The target was methionine aminopeptidase from Bacillaceae.

Target sequence: MGLLQSFQDWLAAREENRIAGMRAVDKCPDCFGRGFNAFHANEYVYYTNSLECPGCSGSGLYSAWEENRQF

Starting minibinder sequence: PSRREIIEVLTYAILQLEITERRIRITTRLLNRLLNRARNQSRSHSAAARRRTRLMIENAQDQLIYLRDQERAIMEVIEMIIILLAHAPNND

All structures and effects on binding were computed rather than measured, and may not hold in experiment.

## Variant 1: E8V

E8V, in the binder's first helix, left predicted affinity about the same. Glutamate had rested against target L4, whereas the shorter valine only grazed it, suggesting that this contact contributed little. The starting design remained the reference, the best design so far and the basis for the next variant.

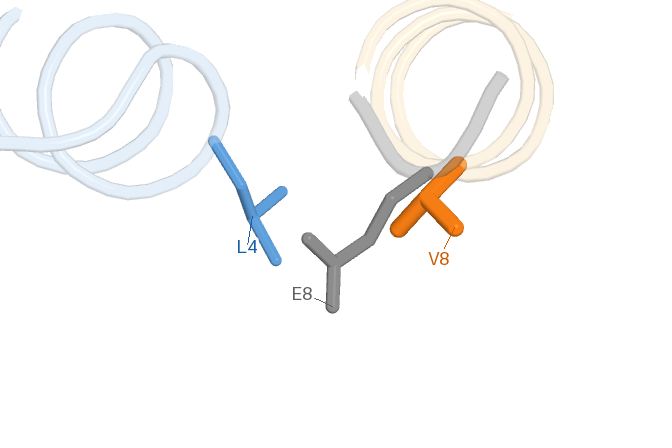
Binder replacement E8V beside target L4, with the old side chain gray, the new one orange and target residues blue. Each close-up shows one of several predicted models, with close polar atoms joined by dashes; some don't hold up in repeat predictions, and the text doesn't count them.

## Variant 2: Q63W

Q63W, in the second helix, produced a large predicted gain. Glutamine had touched only target F32. Tryptophan kept that contact, reached target R18, D30 and F39, and hydrogen-bonded to the D30 backbone. The indole probably suited this site because it combines a broad packing surface with a hydrogen-bond donor. Binder Q16, R52 and N59 also gained contacts with target F7, F36 and C31, respectively. This variant became the reference.

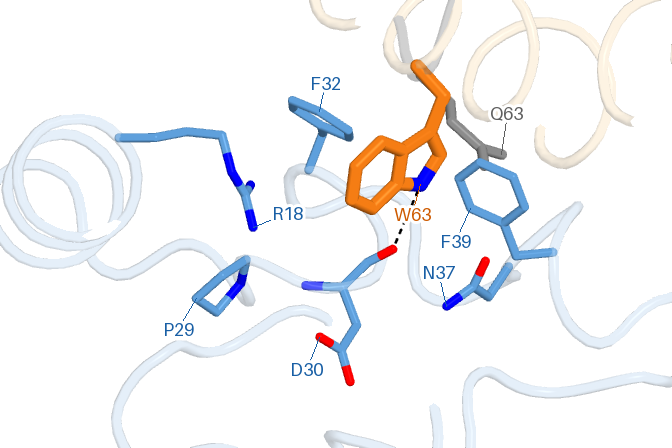
Q63W among target R18, P29, D30, F32, N37 and F39, with the old binder laid onto the new pose.

## Variant 3: L55E/W63F

The second-helix pair L55E/W63F underperformed in silico by a wide margin and was dropped. Binder L55 had lain against target F36, but glutamate found no steady partner. Phenylalanine at 63 retained only target F32 and lacked the donor for the backbone hydrogen bond. The binder also shifted on the target. An aromatic ring alone may have been insufficient at 63, although either replacement could have driven the loss.

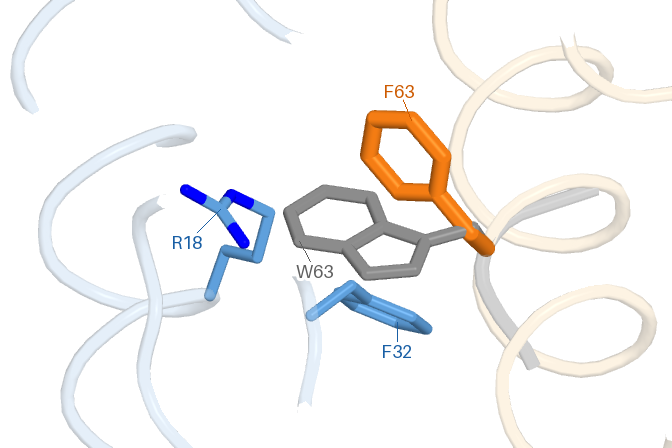
W63F near target R18 and F32, with the old binder laid onto the new pose.

## Variant 4: N59V/L84M

Predicted affinity rose with N59V/L84M, both in the second helix. Binder N59 had hydrogen-bonded to the backbone of target C31 and A38; valine gave up those bonds but nestled against C31, R34 and A38. Methionine at 84 settled against target L3, which leucine had only brushed. Nonpolar packing may have outweighed the lost bonds, though neither replacement was tested alone. Both entered the reference.

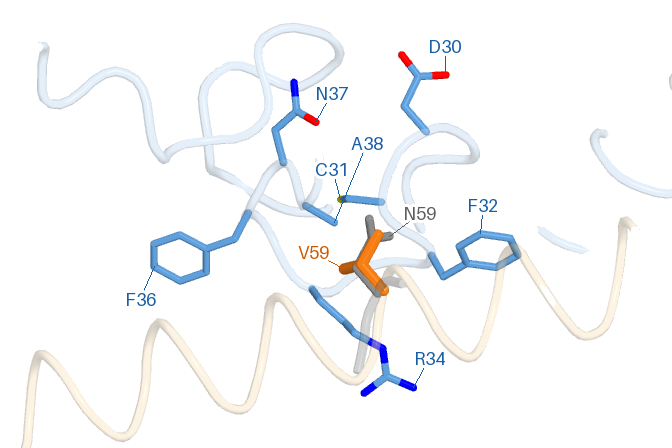
N59V beside target residues including C31, R34, N37 and A38.

## Variant 5: M56Y/E58Q

M56Y/E58Q, also in the second helix, was predicted to weaken binding and was not kept. Tyrosine preserved methionine's contact with target F36 but exchanged A38 for L51. Glutamine at 58 made a hydrogen bond to target R34 in place of a salt bridge, and binder W63 lost target R18. The bulkier ring, the missing charge or both could have been responsible.

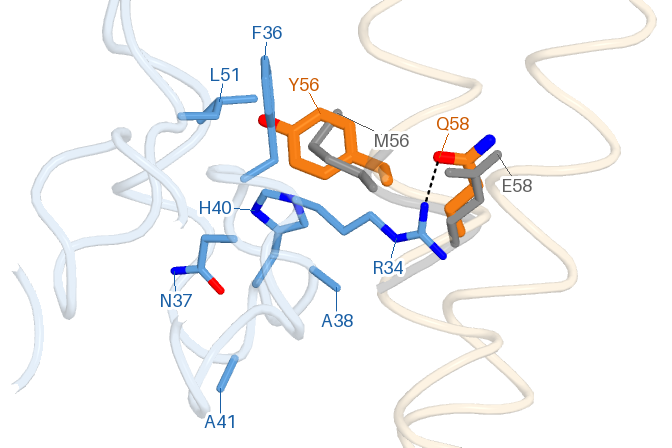
M56Y/E58Q with target residues including R34, F36, A38 and L51.

## Variant 6: Y66Q

Y66Q made no appreciable difference in silico, so the reference stood. This second-helix tyrosine had hydrogen-bonded to target E15 and leaned on R18. Glutamine lost the bond but touched target R18 and F32. Elsewhere, binder W63 gained target H40 while binder L30 lost target A38, and these exchanges may have roughly cancelled.

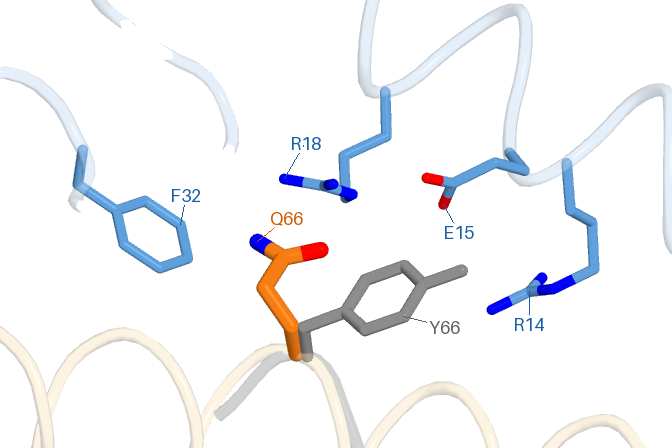
Y66Q near target R14, E15, R18 and F32.

## Variant 7: A49L/R51K/A73V/M84R

A49L/R51K/A73V/M84R, spread along the second helix, gave a predicted loss and was set aside. Position 49 made no lasting contact before or after, lysine at 51 lost a faint touch on target F36, and arginine at 84 abandoned target L3. Valine at 73 added target R14 to alanine's contact with W10, but neighboring binder I74 lost W10. Crowding there, or a charge in place of the nonpolar M84, might explain the result.

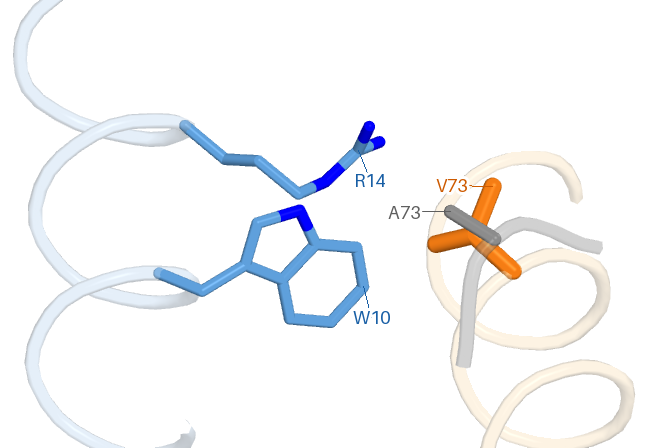
A73V beside target W10 and R14.

## Variant 8: L55K/D69Y

The second-helix replacements L55K/D69Y underperformed the reference in silico and were discarded. Lysine maintained leucine's contact with target F36 but brought a positive charge close to target R34. Tyrosine at 69 only skimmed target R14, with which aspartate had formed a salt bridge. Both changes plausibly worsened the electrostatic match to these arginines.

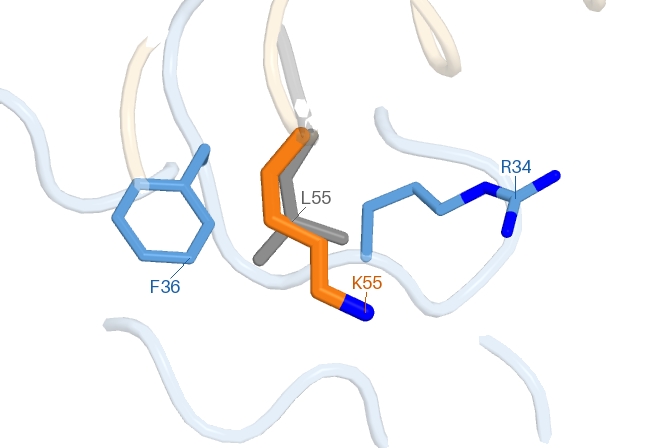
L55K beside target R34 and F36.

## Variant 9: Q16I/L34V/R51G/M56W

Predicted affinity fell with Q16I/L34V/R51G/M56W, and none was retained. In the first helix, isoleucine at 16 kept target F7 and L11, while valine at 34 traded contact with target A41 for a graze of Y46. In the second, glycine, which tends to destabilize helices, removed a marginal contact with target F36. Tryptophan at 56 spread over target F36, N37, V45 and Y46 but lost A38, as did binder L30, and binder W63 lost target R18. As with tyrosine, a large ring at 56 may have disturbed nearby packing.

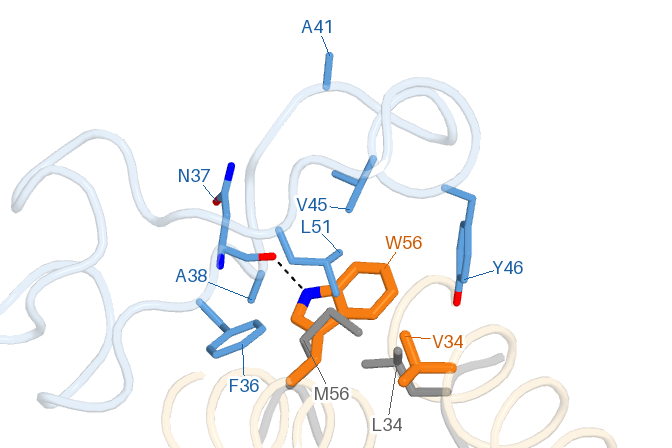
M56W/L34V with target residues including F36, N37, A38, A41, V45 and Y46.

## Variant 10: E8M

E8M was essentially neutral for predicted binding and was not adopted. Methionine lay against target L4 much as glutamate had. Together with E8V, this suggested that a more hydrophobic side chain offered little at this first-helix position.

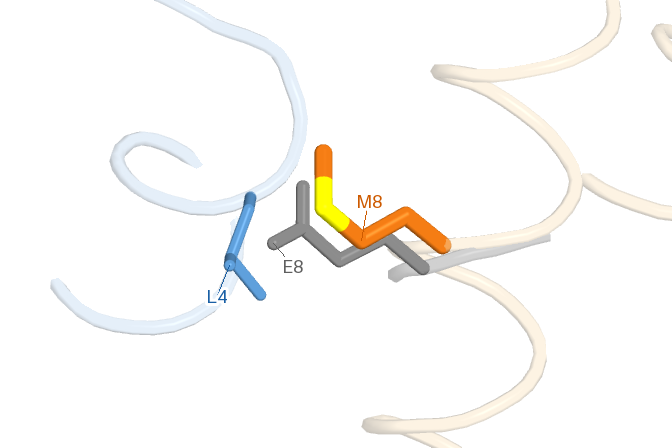
E8M next to target L4.

## Variant 11: I6L/R33Y/D69N/I74S

A large predicted loss followed I6L/R33Y/D69N/I74S, leaving the reference unchanged. In the first helix, position 6 still hardly reached target L3, and tyrosine at 33 lost a glancing contact with target N42. In the second, asparagine at 69 gave up the salt bridge to target R14, and the small, polar serine at 74 lost isoleucine's packing against target W10 and L11. Binder Q16, V59 and W63 also shed contacts. The second-helix changes seemed the likelier causes, though neither was isolated.

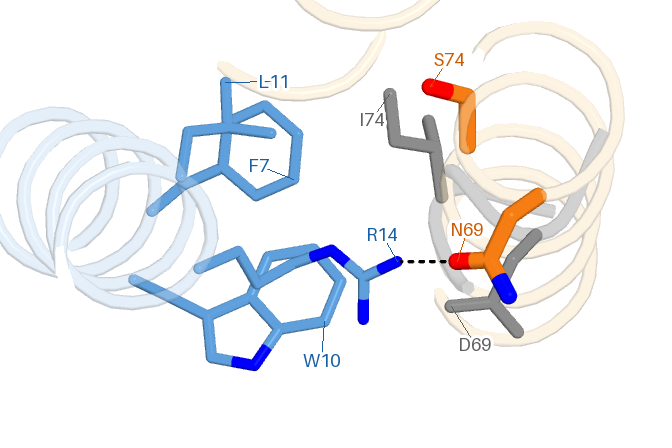
I74S/D69N near target F7, W10, L11 and R14.

## Variant 12: R37K

With R37K, predicted affinity held about level, and the reference kept arginine. That first-helix side chain had only brushed target A41, and lysine made no persistent contact. The replacement preserved the charge at the edge of the interface, where there was probably little to lose.

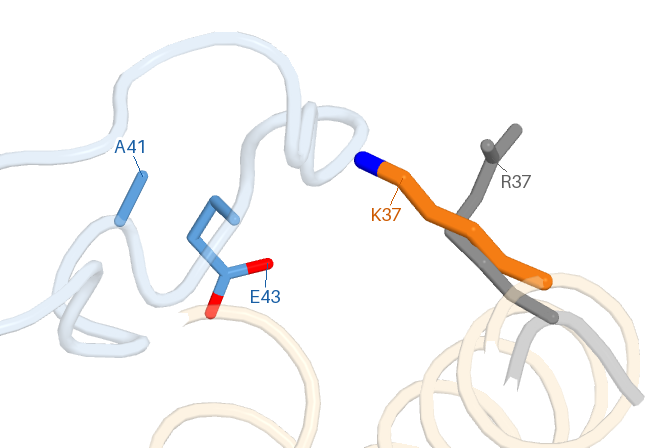
R37K near target A41 and E43.

## Variant 13: I6L/W63Q/M84L/A88S

I6L/W63Q/M84L/A88S was predicted to weaken binding and went no further. Returning to glutamine at 63 left only target F32 in contact, without the hydrogen bond to the D30 backbone, and leucine at 84 let go of target L3. Position 6 stayed marginal, and loop position 88 stayed free of steady contacts. Binder P1 and R33 gained target L3 and Y46, respectively, while binder I74 lost target W10. The outcome agreed with the value of W63 seen in variant 2.

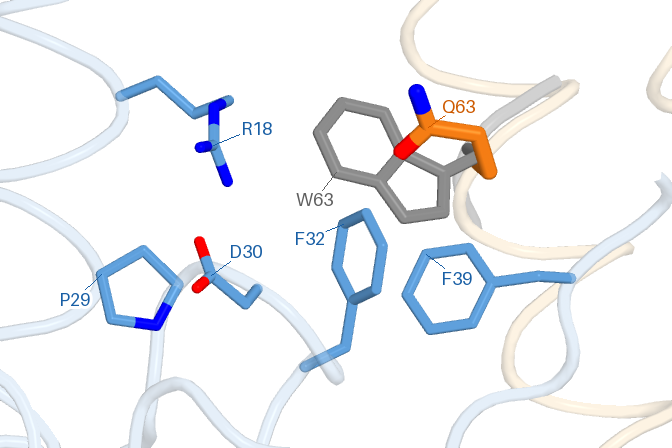
W63Q among target R18, P29, D30, F32 and F39.

## Variant 14: L30R/A49I/E58Y/Q70T

L30R/A49I/E58Y/Q70T roughly matched the reference in silico and did not displace it. Arginine at 30, in the first helix, kept leucine's contacts with target A38 and F39, adding a hydrogen bond to the A38 backbone and a salt bridge to target E43. Binder R37 also paired with E43. Tyrosine at 58 still touched target R34 but lost the salt bridge, threonine at 70 preserved the hydrogen bond to target R14, and position 49 remained unengaged. The new polar interactions may merely have offset the lost one and the cost of shedding water.

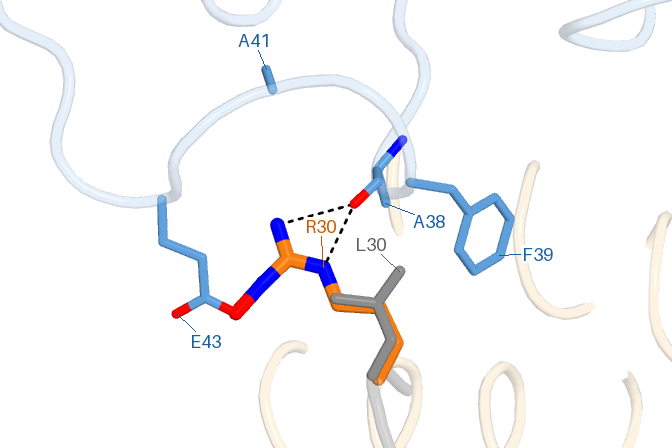
L30R with target A38, F39, A41 and E43.

## Variant 15: Q16L/T27M

The first-helix pair Q16L/T27M brought a predicted loss and was rejected. Methionine at 27 made fuller contact with target F39 than threonine had, but leucine at 16 kept target F7 while losing L11. Binder I74 also lost target W10 and L11, and binder W63 lost target R18. The local improvement appeared too small to compensate for looser packing elsewhere.

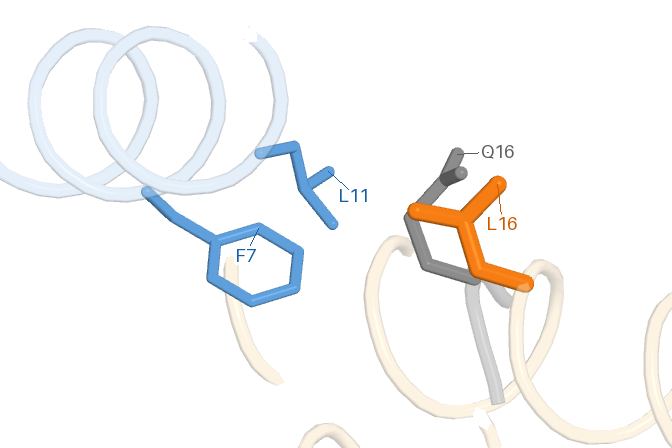
Q16L beside target F7 and L11.

## Variant 16: I6L/V59W

Predicted affinity fell sharply with I6L/V59W, and the reference stayed in place. Position 6 again scarcely met target L3. Tryptophan at 59 kept target C31 and A38, exchanged R34 for F32, and hydrogen-bonded to the backbone of target D30. The binder moved, W63 lost both its packing and its hydrogen bond with D30, and binder L30 lost target A38. The new indole probably competed with W63 from a site better suited to a compact residue.

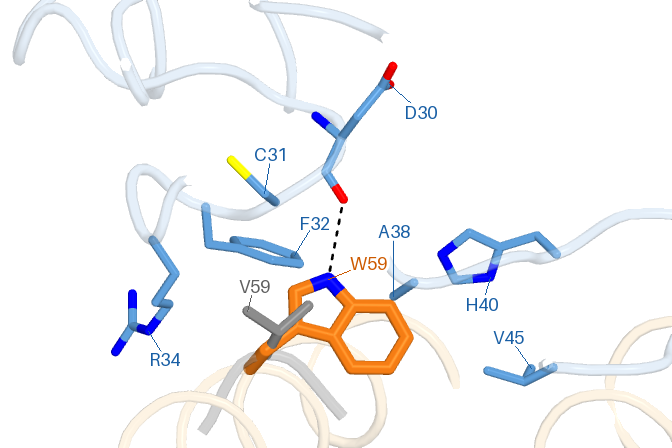
V59W among target residues including D30, C31, F32, R34 and A38.

## Variant 17: L55E/A73V

L55E/A73V underperformed in silico and was not carried forward. This time glutamate at 55 retained target F36 and formed a salt bridge with R34, so its own contacts did not explain the loss. Valine at 73 touched target W10 and R14, and binder R72 no longer lay near the like charge of R14. However, binder I74 lost W10, as in variant 7, hinting that a branched side chain at 73 interfered with its neighbor.

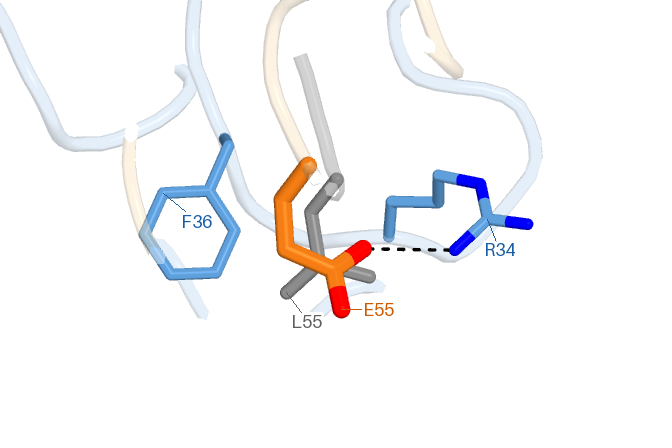
L55E beside target R34 and F36.

## Variant 18: L30A/S42G/D62N/I81F

L30A/S42G/D62N/I81F outperformed the reference in silico and replaced it. Alanine at 30 kept target F39 but lost A38, and loop position 42 had no steady contact either way. In the second helix, asparagine at 62 retained target F32 without aspartate's salt bridge to R34, which binder L55 now touched. Phenylalanine at 81 reached target L3, where isoleucine had found no stable partner; binder P1 also gained L3, while binder M84 lost it. Repacking around L3 may have helped, but no single replacement could be credited.

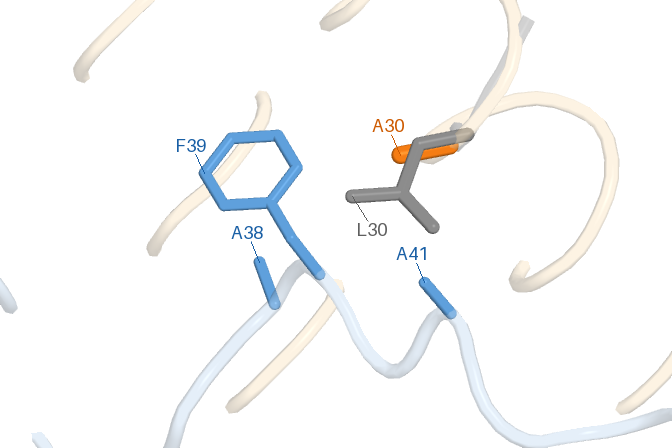
L30A near target A38, F39 and A41.

## The final design

Variant 18 was the best overall, with a large predicted gain over the start and a confidently modelled interface. It carried L30A/S42G/N59V/D62N/Q63W/I81F/L84M.

Final sequence: PSRREIIEVLTYAILQLEITERRIRITTRALNRLLNRARNQGRSHSAAARRRTRLMIEVAQNWLIYLRDQERAIMEVIEMFIIMLAHAPNND

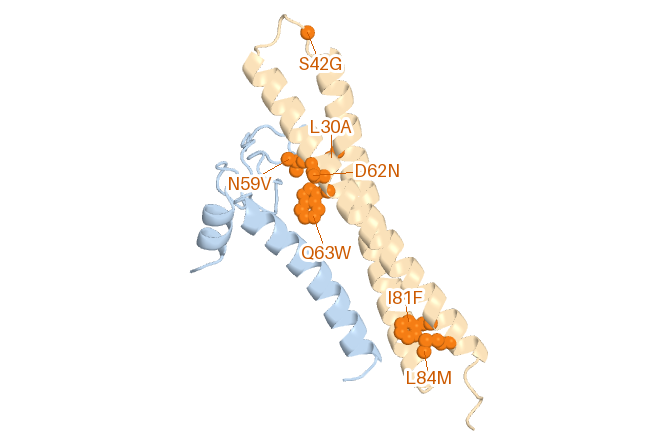
The final complex, with the target pale blue, the binder pale orange and side chains that differ from the start as orange spheres.

## What the predictions favored

The clearest preference was for tryptophan at binder position 63, spanning target R18, D30 and F32 and hydrogen-bonding to the D30 backbone. Other preferences were less certain, resting on combined replacements or modelled contacts. Against the target loop from C31 to A38, the predictions favored nonpolar side chains of modest size: binder L55, M56 and V59.

Along the target helix, they favored covering L3, L4, F7, W10 and L11 with binder V9, Y12, A13, Q16, A73, I74, V77 and F81, a largely hydrophobic set. Beside it, target R14 was matched by an acidic residue at binder position 69 and a hydrogen-bonding one at 70.

The predictions disfavored variants with a smaller residue at binder position 63, large rings at 56 or 59, either charge at 55, a neutral residue at 69, valine at 73, serine at 74, or leucine or isoleucine at 16. Positions 8, 37 and 66 tolerated the replacements tried. Extra salt bridges brought no dependable predicted benefit, and new contacts did not pay when they came with a loss of packing at binder W63 or I74.